Designing a minibinder against a LytTR family protein from Enterococcus durans

A tyrosine sits on a strand of the target, between a cluster of charged and polar side chains and a patch of hydrophobic ones. The target is a LytTR family DNA-binding domain-containing protein from Enterococcus durans, and the binder is a 66-residue miniprotein with two helices. Every structure and outcome here reflects a computed view of the interface, and none is a laboratory measurement.

Target sequence: MPISKILFFESSHKSHRVEVHLKNRQFEIYGKLSDVVKMHPTFITSHKSFVVNIKNVRSVNTKERIVTFVNGETCYISHRFQKNLLSQLDSHH

Starting design: MSIEETVELSAEILAEQIDDALEDIRKENGGEILIEDLEEIVKSAINFLEIFGAIMEDAAEEEEEQ

The two are predicted to dock like this:
């Protein structure tokens, strides 16, 4: 599948699990966000619980701290990661 | 990142996933690994390969353009 099918990764409530969100489905893997973020340069941490694929980010609302993806799904951005995420989005546009 | 580096990193991540899964199962089951646990590990590895395949397609396209 193309890399652009991957929207974001979310830490699970279960230990050592990551939810992988695609455009039309999701699945789970064992693992952690710190490993997933290394696999591709467009994978950027937005929150302690989220790694986003910036190819699929439609918008970032810094006031509400929400990242919106091309399919309308959302995840959160934390204050700690906001500056880097916005910088990476600008670099890829 | 080169194709060789991507394969090595992905193999290391997969090995860590399997180790983490075994650790969790041992904590829950008192050290016993059941057939259902093995099936879950395999399912997770198959799911990981979809991500790896997407990254490898992207890396291969970059090398062909050179």
């Amino acid at each position: 599948m193309p890399i652009s099918k991957i929207l974001f990764f979310e830490s699970s409530h279960k230990s050592h699990r990551v939810e992988v969100h695609l455009k039309n489905r999701q699945f789970e893997i064992y693992g952690k966000l710190s490993d997933v973020v290394k696999m591709h340069p467009t994978f950027i941490t937005s929150h302690k619980s989220f790694v986003v694929n910036i190819k699929n980010v439609r918008s970032v609302n810094t006031k509400e701290r929400i990242v919106t993806f091309v399919n309308g799904e959302t995840c959160y951005i934390s204050h700690r990661f906001q500056k880097n995420l916005l910088s990476q989005l600008d670099s890829h546009h | 990142m080169s194709i060789e580096e991507t394969v090595e990193l992905s193999a290391e991540i997969l090995a860590e996933q399997i180790d983490d899964a075994l650790e969790d199962i041992r904590k829950e089951n008192g050290g016993e690994i059941l057939i259902e646990d093995l099936e879950e590990i395999v399912k997770s590895a198959i799911n990981f390969l979809e991500i790896f395949g997407a990254i490898m397609e992207d890396a291969a396209e970059e090398e062909e353009e050179q």

That tyrosine is the target's Tyr30. In the starting design, binder Gln17 from the first helix and Ser44 from the second both lie against it and hydrogen-bond to its backbone. The second helix continues across the target's Phe27, Ile29 and Met39 toward His40. Substitutions are numbered along the binder and made on the current lead, which at first is the starting design.

1. As long as E40Y is included, the binder is predicted to underperform the starting design. Binder Glu40, in the second helix, only grazes the target's Tyr30. The new tyrosine rests against that ring and hydrogen-bonds to target Arg17 and Glu28, and binder Asp24 and Ile51 also gain contacts. However, the first helix loses its contacts with target Lys38 and Asp35 and its salt bridge to Lys32. The local gain may come at the price of how that helix is seated, and the substitution is dropped.

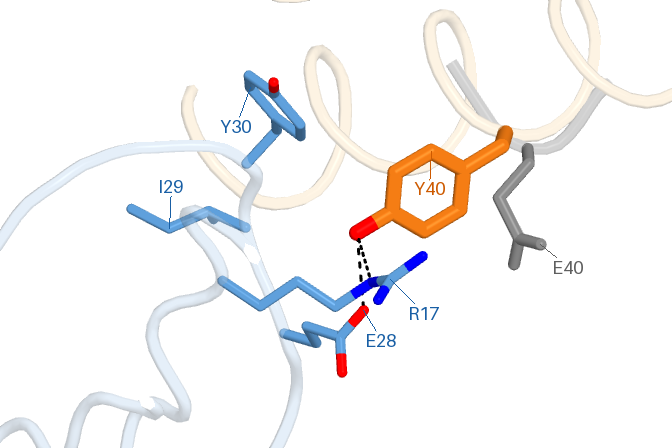
E40Y beside target Arg17, Glu28, Ile29 and Tyr30, with the old side chain in gray, the new one in orange and target residues in blue. Each close-up shows one of several predicted models, with close polar atoms joined by dashes; the text goes by what most predictions agree on, which may be fewer bonds.

2. I51E on the target: probable severe impairment. Binder Ile51, in the second helix, nestles among target Ile6, Val20, Phe27 and Met39. With glutamate there, the binder can no longer be placed reliably. A carboxylate in this hydrophobic patch would have to shed water with little compensation, which likely explains the loss. Ile51 stays.

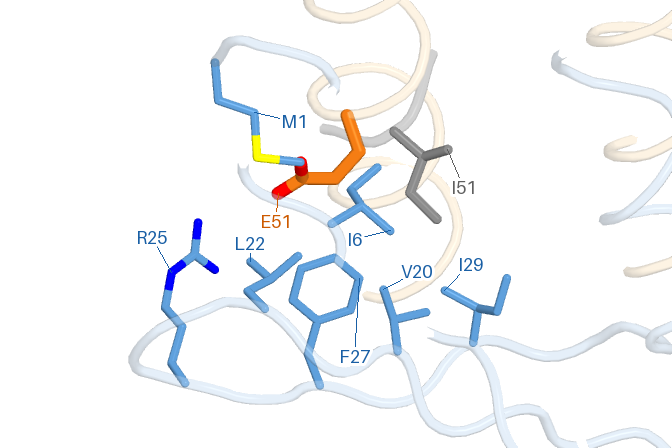
I51E laid onto the earlier design's pose, among target Ile6, Val20, Phe27 and Ile29.

3. Against the target, E50I makes for a much worse binder in the prediction. Binder Glu50 forms a salt bridge with target Arg25 and leans on Phe27. Isoleucine could supply nonpolar contact but cannot pair with arginine, and no dependable complex emerges. The salt bridge plausibly helps position the second helix, and the starting design remains the current lead.

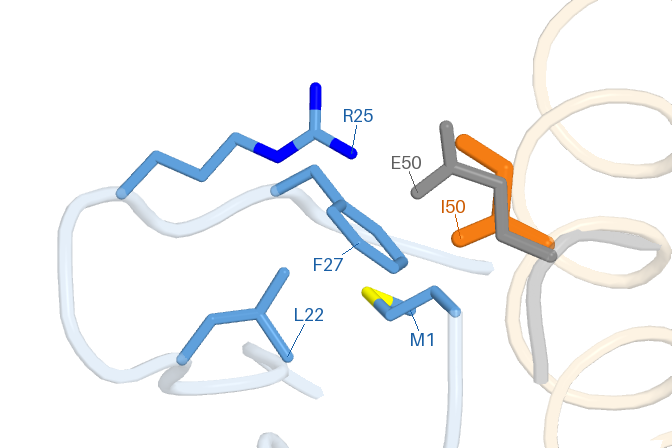
E50I near target Met1, Leu22, Arg25 and Phe27.

4. I13H+I41T is predicted to weaken binding sharply. Binder Ile13, in the first helix, covers target Asp35 and Met39, while Ile41 in the second just brushes Tyr30. With both replaced, the binding mode becomes uncertain. Each substitution makes a hydrophobic position more polar, and histidine may suit the methionine surface poorly, but their effects cannot be separated. Neither is kept.

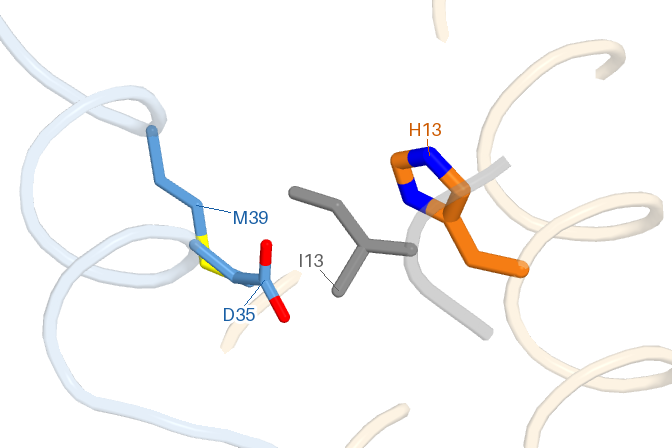
I13H next to target Asp35 and Met39.

5. Our model suggests that E40I hinders recognition of the target. Isoleucine makes fuller contact with target Tyr30 than the binder's glutamate does, and no other contact changes, so the contacts do not explain the decline. Both tyrosine and isoleucine add contact with the ring and both fare worse. Perhaps the negative charge is useful in the neighborhood of target Arg17, although no salt bridge is seen. Glu40 stays.

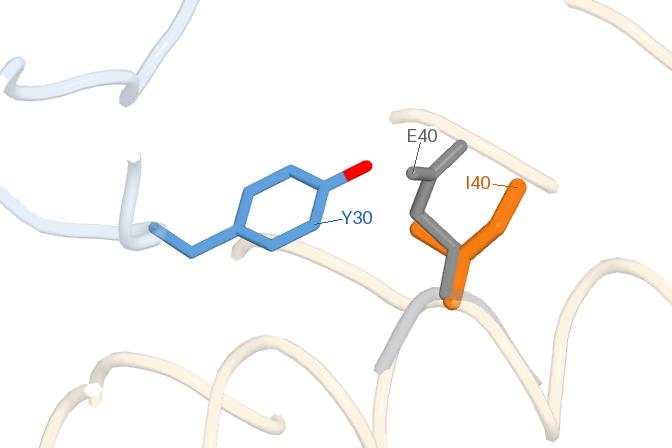
E40I beside target Tyr30.

6. With Q17I+S44M+I55D included, the binder is expected to fall far behind the current lead. Binder Gln17 and Ser44 hydrogen-bond to the backbone of target Tyr30, and Ile55 rests on target Met39 and His40. The new design finds no convincing placement. It removes both polar side chains at the tyrosine's backbone and puts a charge beside the methionine. Any of these could be costly, and all are discarded.

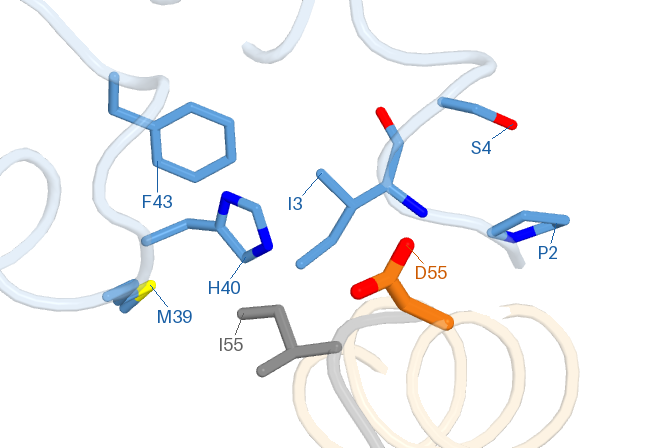
I55D near target Ile3, Met39, His40 and Phe43.

7. E16P+I55A on the target: probably a large impairment. Binder Glu16 pairs with target Lys32, though it also sits near the similarly charged Asp35. Proline gives up that salt bridge and tends to distort a helix, while alanine offers much less surface than Ile55 to target Met39 and His40. The prediction settles on no clear complex, and either substitution could be responsible. The current lead is unchanged.

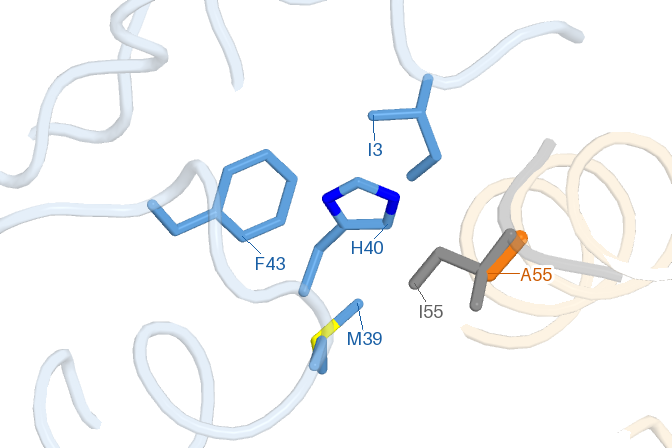
I55A near target Ile3, Met39, His40 and Phe43.

8. Against the target, E16V+Q17E makes for a far weaker predicted binder. Binder Val16 makes no lasting contact, so the salt bridge to target Lys32 is gone. Glu17 still lies along target Tyr30 and Gly31, but it loses the backbone hydrogen bond and brings its negative charge near Asp35. Unlike glutamine, a charged glutamate cannot donate a hydrogen bond, which may matter here. Binder Ile13, Asp24 and Glu50 also lose contacts, with target Met39, His16 and Phe27 respectively. The pair is rejected, without either member being singled out.

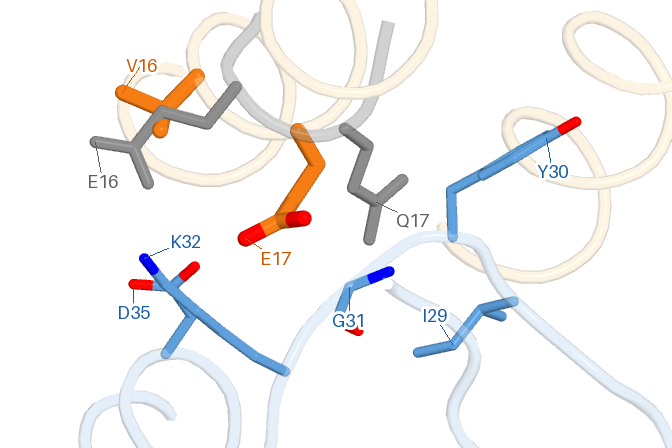
Q17E and E16V beside target Tyr30, Gly31, Lys32 and Asp35.

9. L9F+D58R greatly weakens computed binding. Binder Leu9, early in the first helix, lies against target Lys38, and Asp58, late in the second, hydrogen-bonds to target His40. After the substitutions, the binder has no well-defined position. Phenylalanine may be too bulky, or arginine may be unwelcome near target His40 and Lys55, and this design cannot distinguish the two. Both original residues stay.

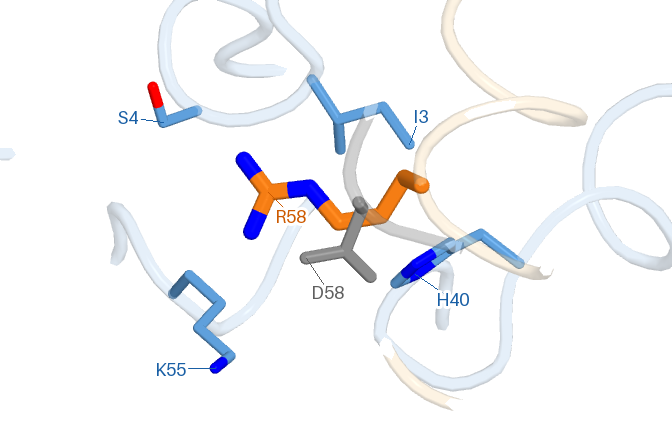
D58R near target Ile3, Ser4, His40 and Lys55.

10. Our model suggests that I51L impairs recognition of the target. Leucine keeps the contact with target Met39 and reaches Phe9, but gives up Ile6, Val20 and Phe27. New contacts from binder Ser44 to target Ile29 and from Glu50 to Met1 do not make up the difference. Leucine is less damaging than glutamate, yet its different branching seems to fit less well than isoleucine's, so shape probably matters along with hydrophobicity. Ile51 is retained.

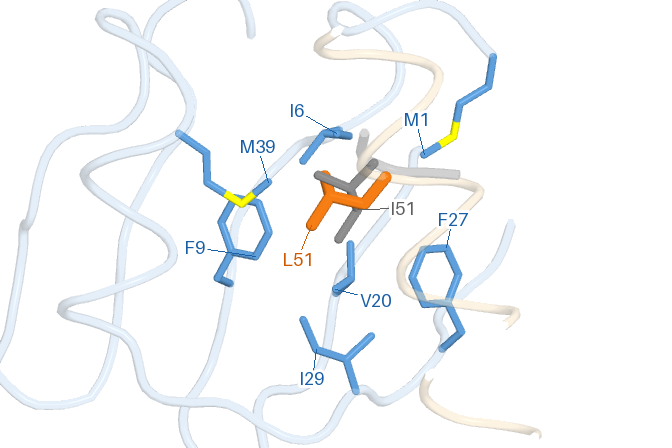
I51L among target Ile6, Phe9, Val20, Phe27 and Met39.

11. As long as I41V+S44G is included, the binder is predicted to trail the current lead by a wide margin. Binder Ile41 has only slight contact with target Tyr30, whereas Ser44 both touches it and hydrogen-bonds to its backbone. With the smaller residues, no reliable docking is found. Glycine lacks the hydroxyl and favors helices poorly, making it the likelier cause, but it is not tested alone. Neither substitution is carried forward.

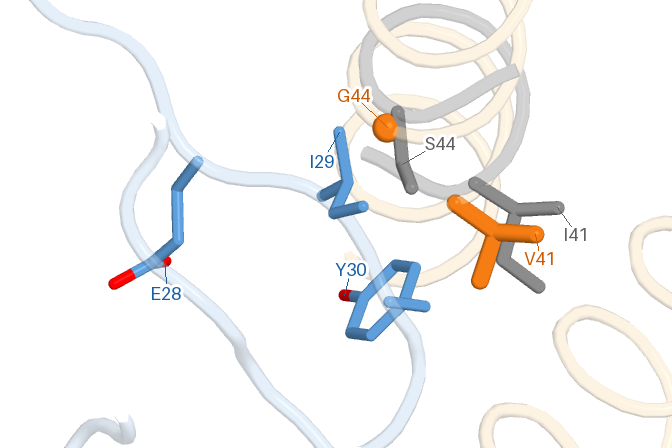
S44G and I41V beside target Glu28, Ile29 and Tyr30.

12. T6H on the target: probable improvement. Binder Thr6, near the start of the first helix, has no consistent contact with the target, and the larger histidine just reaches target Met39. Meanwhile, the salt bridge from binder Glu16 to target Lys32 disappears. Histidine may help cover the edge of the hydrophobic surface, but so light a touch hardly explains the gain. This design becomes the current lead.

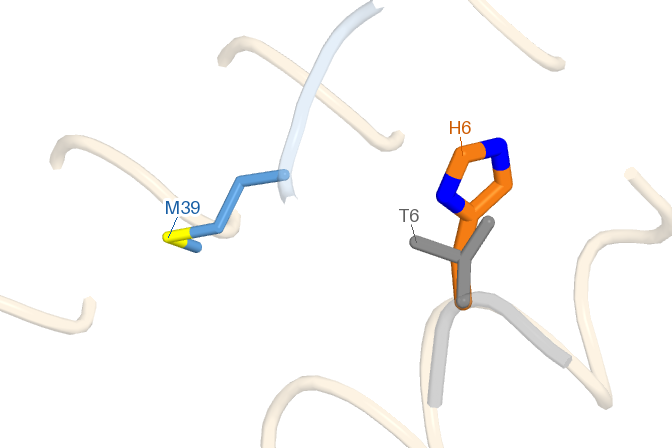
T6H near target Met39.

13. Against the target, Q17S+F48L makes for a better predicted binder. Binder Ser17 preserves the glutamine's backbone hydrogen bond and contact with target Tyr30, giving up only Gly31. Leu48 stays on target Ile29 but no longer reaches Met39 as phenylalanine does. Elsewhere, binder Asp20 gains a salt bridge to target Lys32, Glu50 trades Phe27 for Met1, and Ile51 loses Met39. The smaller side chains may let the helices settle more comfortably, though the credit belongs to the pair. Both join His6 in the current lead.

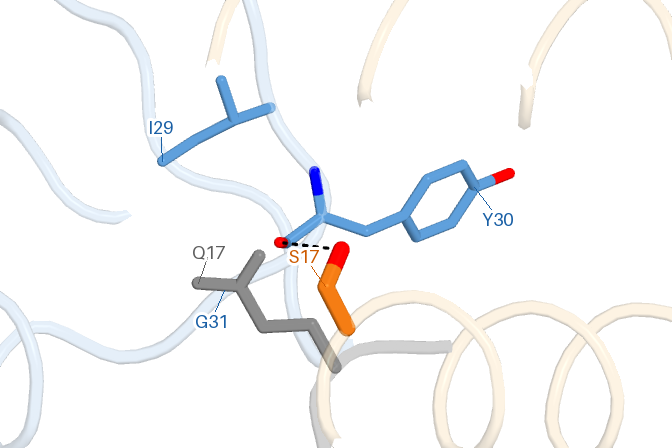
Q17S beside target Ile29, Tyr30 and Gly31.

14. I55V+E62K+E64A improves modelled binding. Binder Val55 keeps the isoleucine's contacts with target Met39 and His40, suggesting that a smaller branched side chain suffices. Positions 62 and 64, near the binder's C-terminus, stay clear of the target before and after, although the changes make that acidic stretch less negative. Binder Asp24 gains a hydrogen bond to target Ser15, while Asp58 loses a salt bridge that the current lead makes to target Lys55. These contacts do not reveal which substitution helps. All three are carried forward.

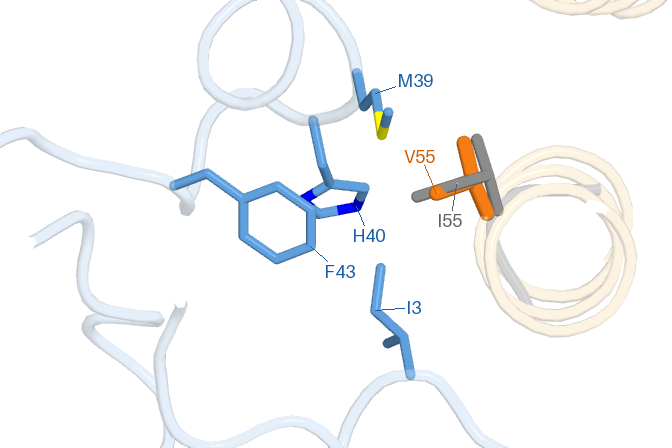
I55V near target Ile3, Met39, His40 and Phe43.

15. Our model suggests that L48I+E50I hinders recognition of the target. Binder Ile48 touches target Ile29 as leucine does, and Ile50 keeps the contact with Met1 but loses the salt bridge to Arg25. Binder Asp58 regains its pairing with target Lys55 while losing its packing against His40. The complex holds together this time, but the decline agrees with design 3 in pointing to the value of Glu50. A contribution from L48I cannot be excluded, and neither is kept.

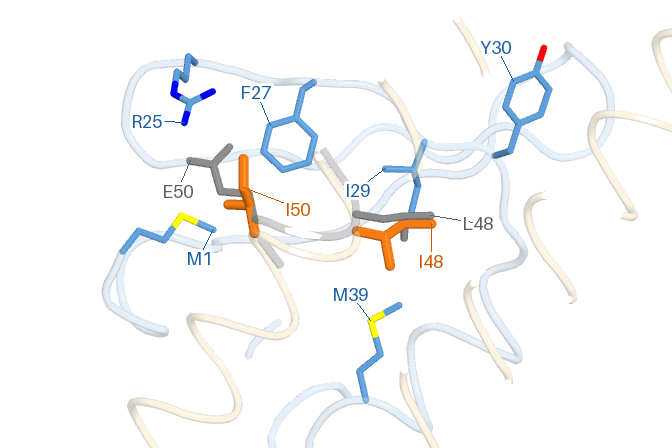
L48I and E50I near target Met1, Arg25, Phe27, Ile29 and Met39.

16. With D20I included, the binder is expected to track the current lead closely. Binder Asp20, in the first helix, touches target His16 and pairs with Lys32. Isoleucine keeps His16 and exchanges the salt bridge for contact with target Tyr30 and Gly31, while binder Ser17 loses its packing against Tyr30. The gains and losses appear to cancel, and Asp20 stays.

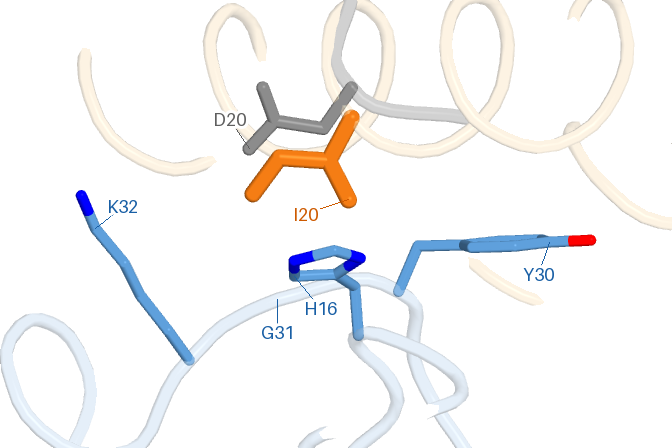
D20I among target His16, Tyr30, Gly31 and Lys32.

The best design overall is design 14, which carries T6H+Q17S+F48L+I55V+E62K+E64A. It is predicted to bind far better than the starting design, with a confidently modelled interface in which binder Glu16 again pairs with target Lys32.

Final design: MSIEEHVELSAEILAESIDDALEDIRKENGGEILIEDLEEIVKSAINLLEIFGAVMEDAAEKEAEQ

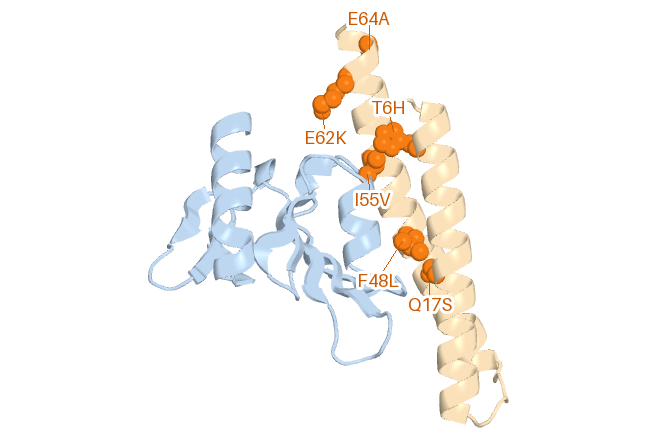
The whole final complex, with the target in pale blue, the binder in pale orange and side chains that differ from the start as orange spheres.

For this target, the predictions favor small hydrogen-bonding side chains at the backbone of its Tyr30, supplied by binder Ser17 and Ser44, with Asn47 bonding to the backbone of target Glu28. Over the hydrophobic patch they favor aliphatic residues: binder Ile51 against target Val20, Phe27 and Ile29, Leu48 on Ile29, and Ile13 and Val55 on Met39. Around the edge, the favored arrangement pairs binder Glu50 with target Arg25, Glu16 with Lys32, Asp24 with Ser15 and His16, and Asp58 with His40. Histidine is preferred to threonine at binder position 6, and position 20 accepts either aspartate or isoleucine.

The clearest changes to avoid in the binder are glutamate or leucine at 51, isoleucine at 50, and tyrosine or isoleucine at 40. Proline in the first helix, glycine or methionine at 44, histidine at 13, aspartate or alanine at 55 and arginine at 58 are also suspect, although each is tested only alongside other substitutions. Added contact alone does not reliably improve predicted binding, and the designs that advance preserve the backbone hydrogen bonds, the hydrophobic center and the salt bridge to target Arg25.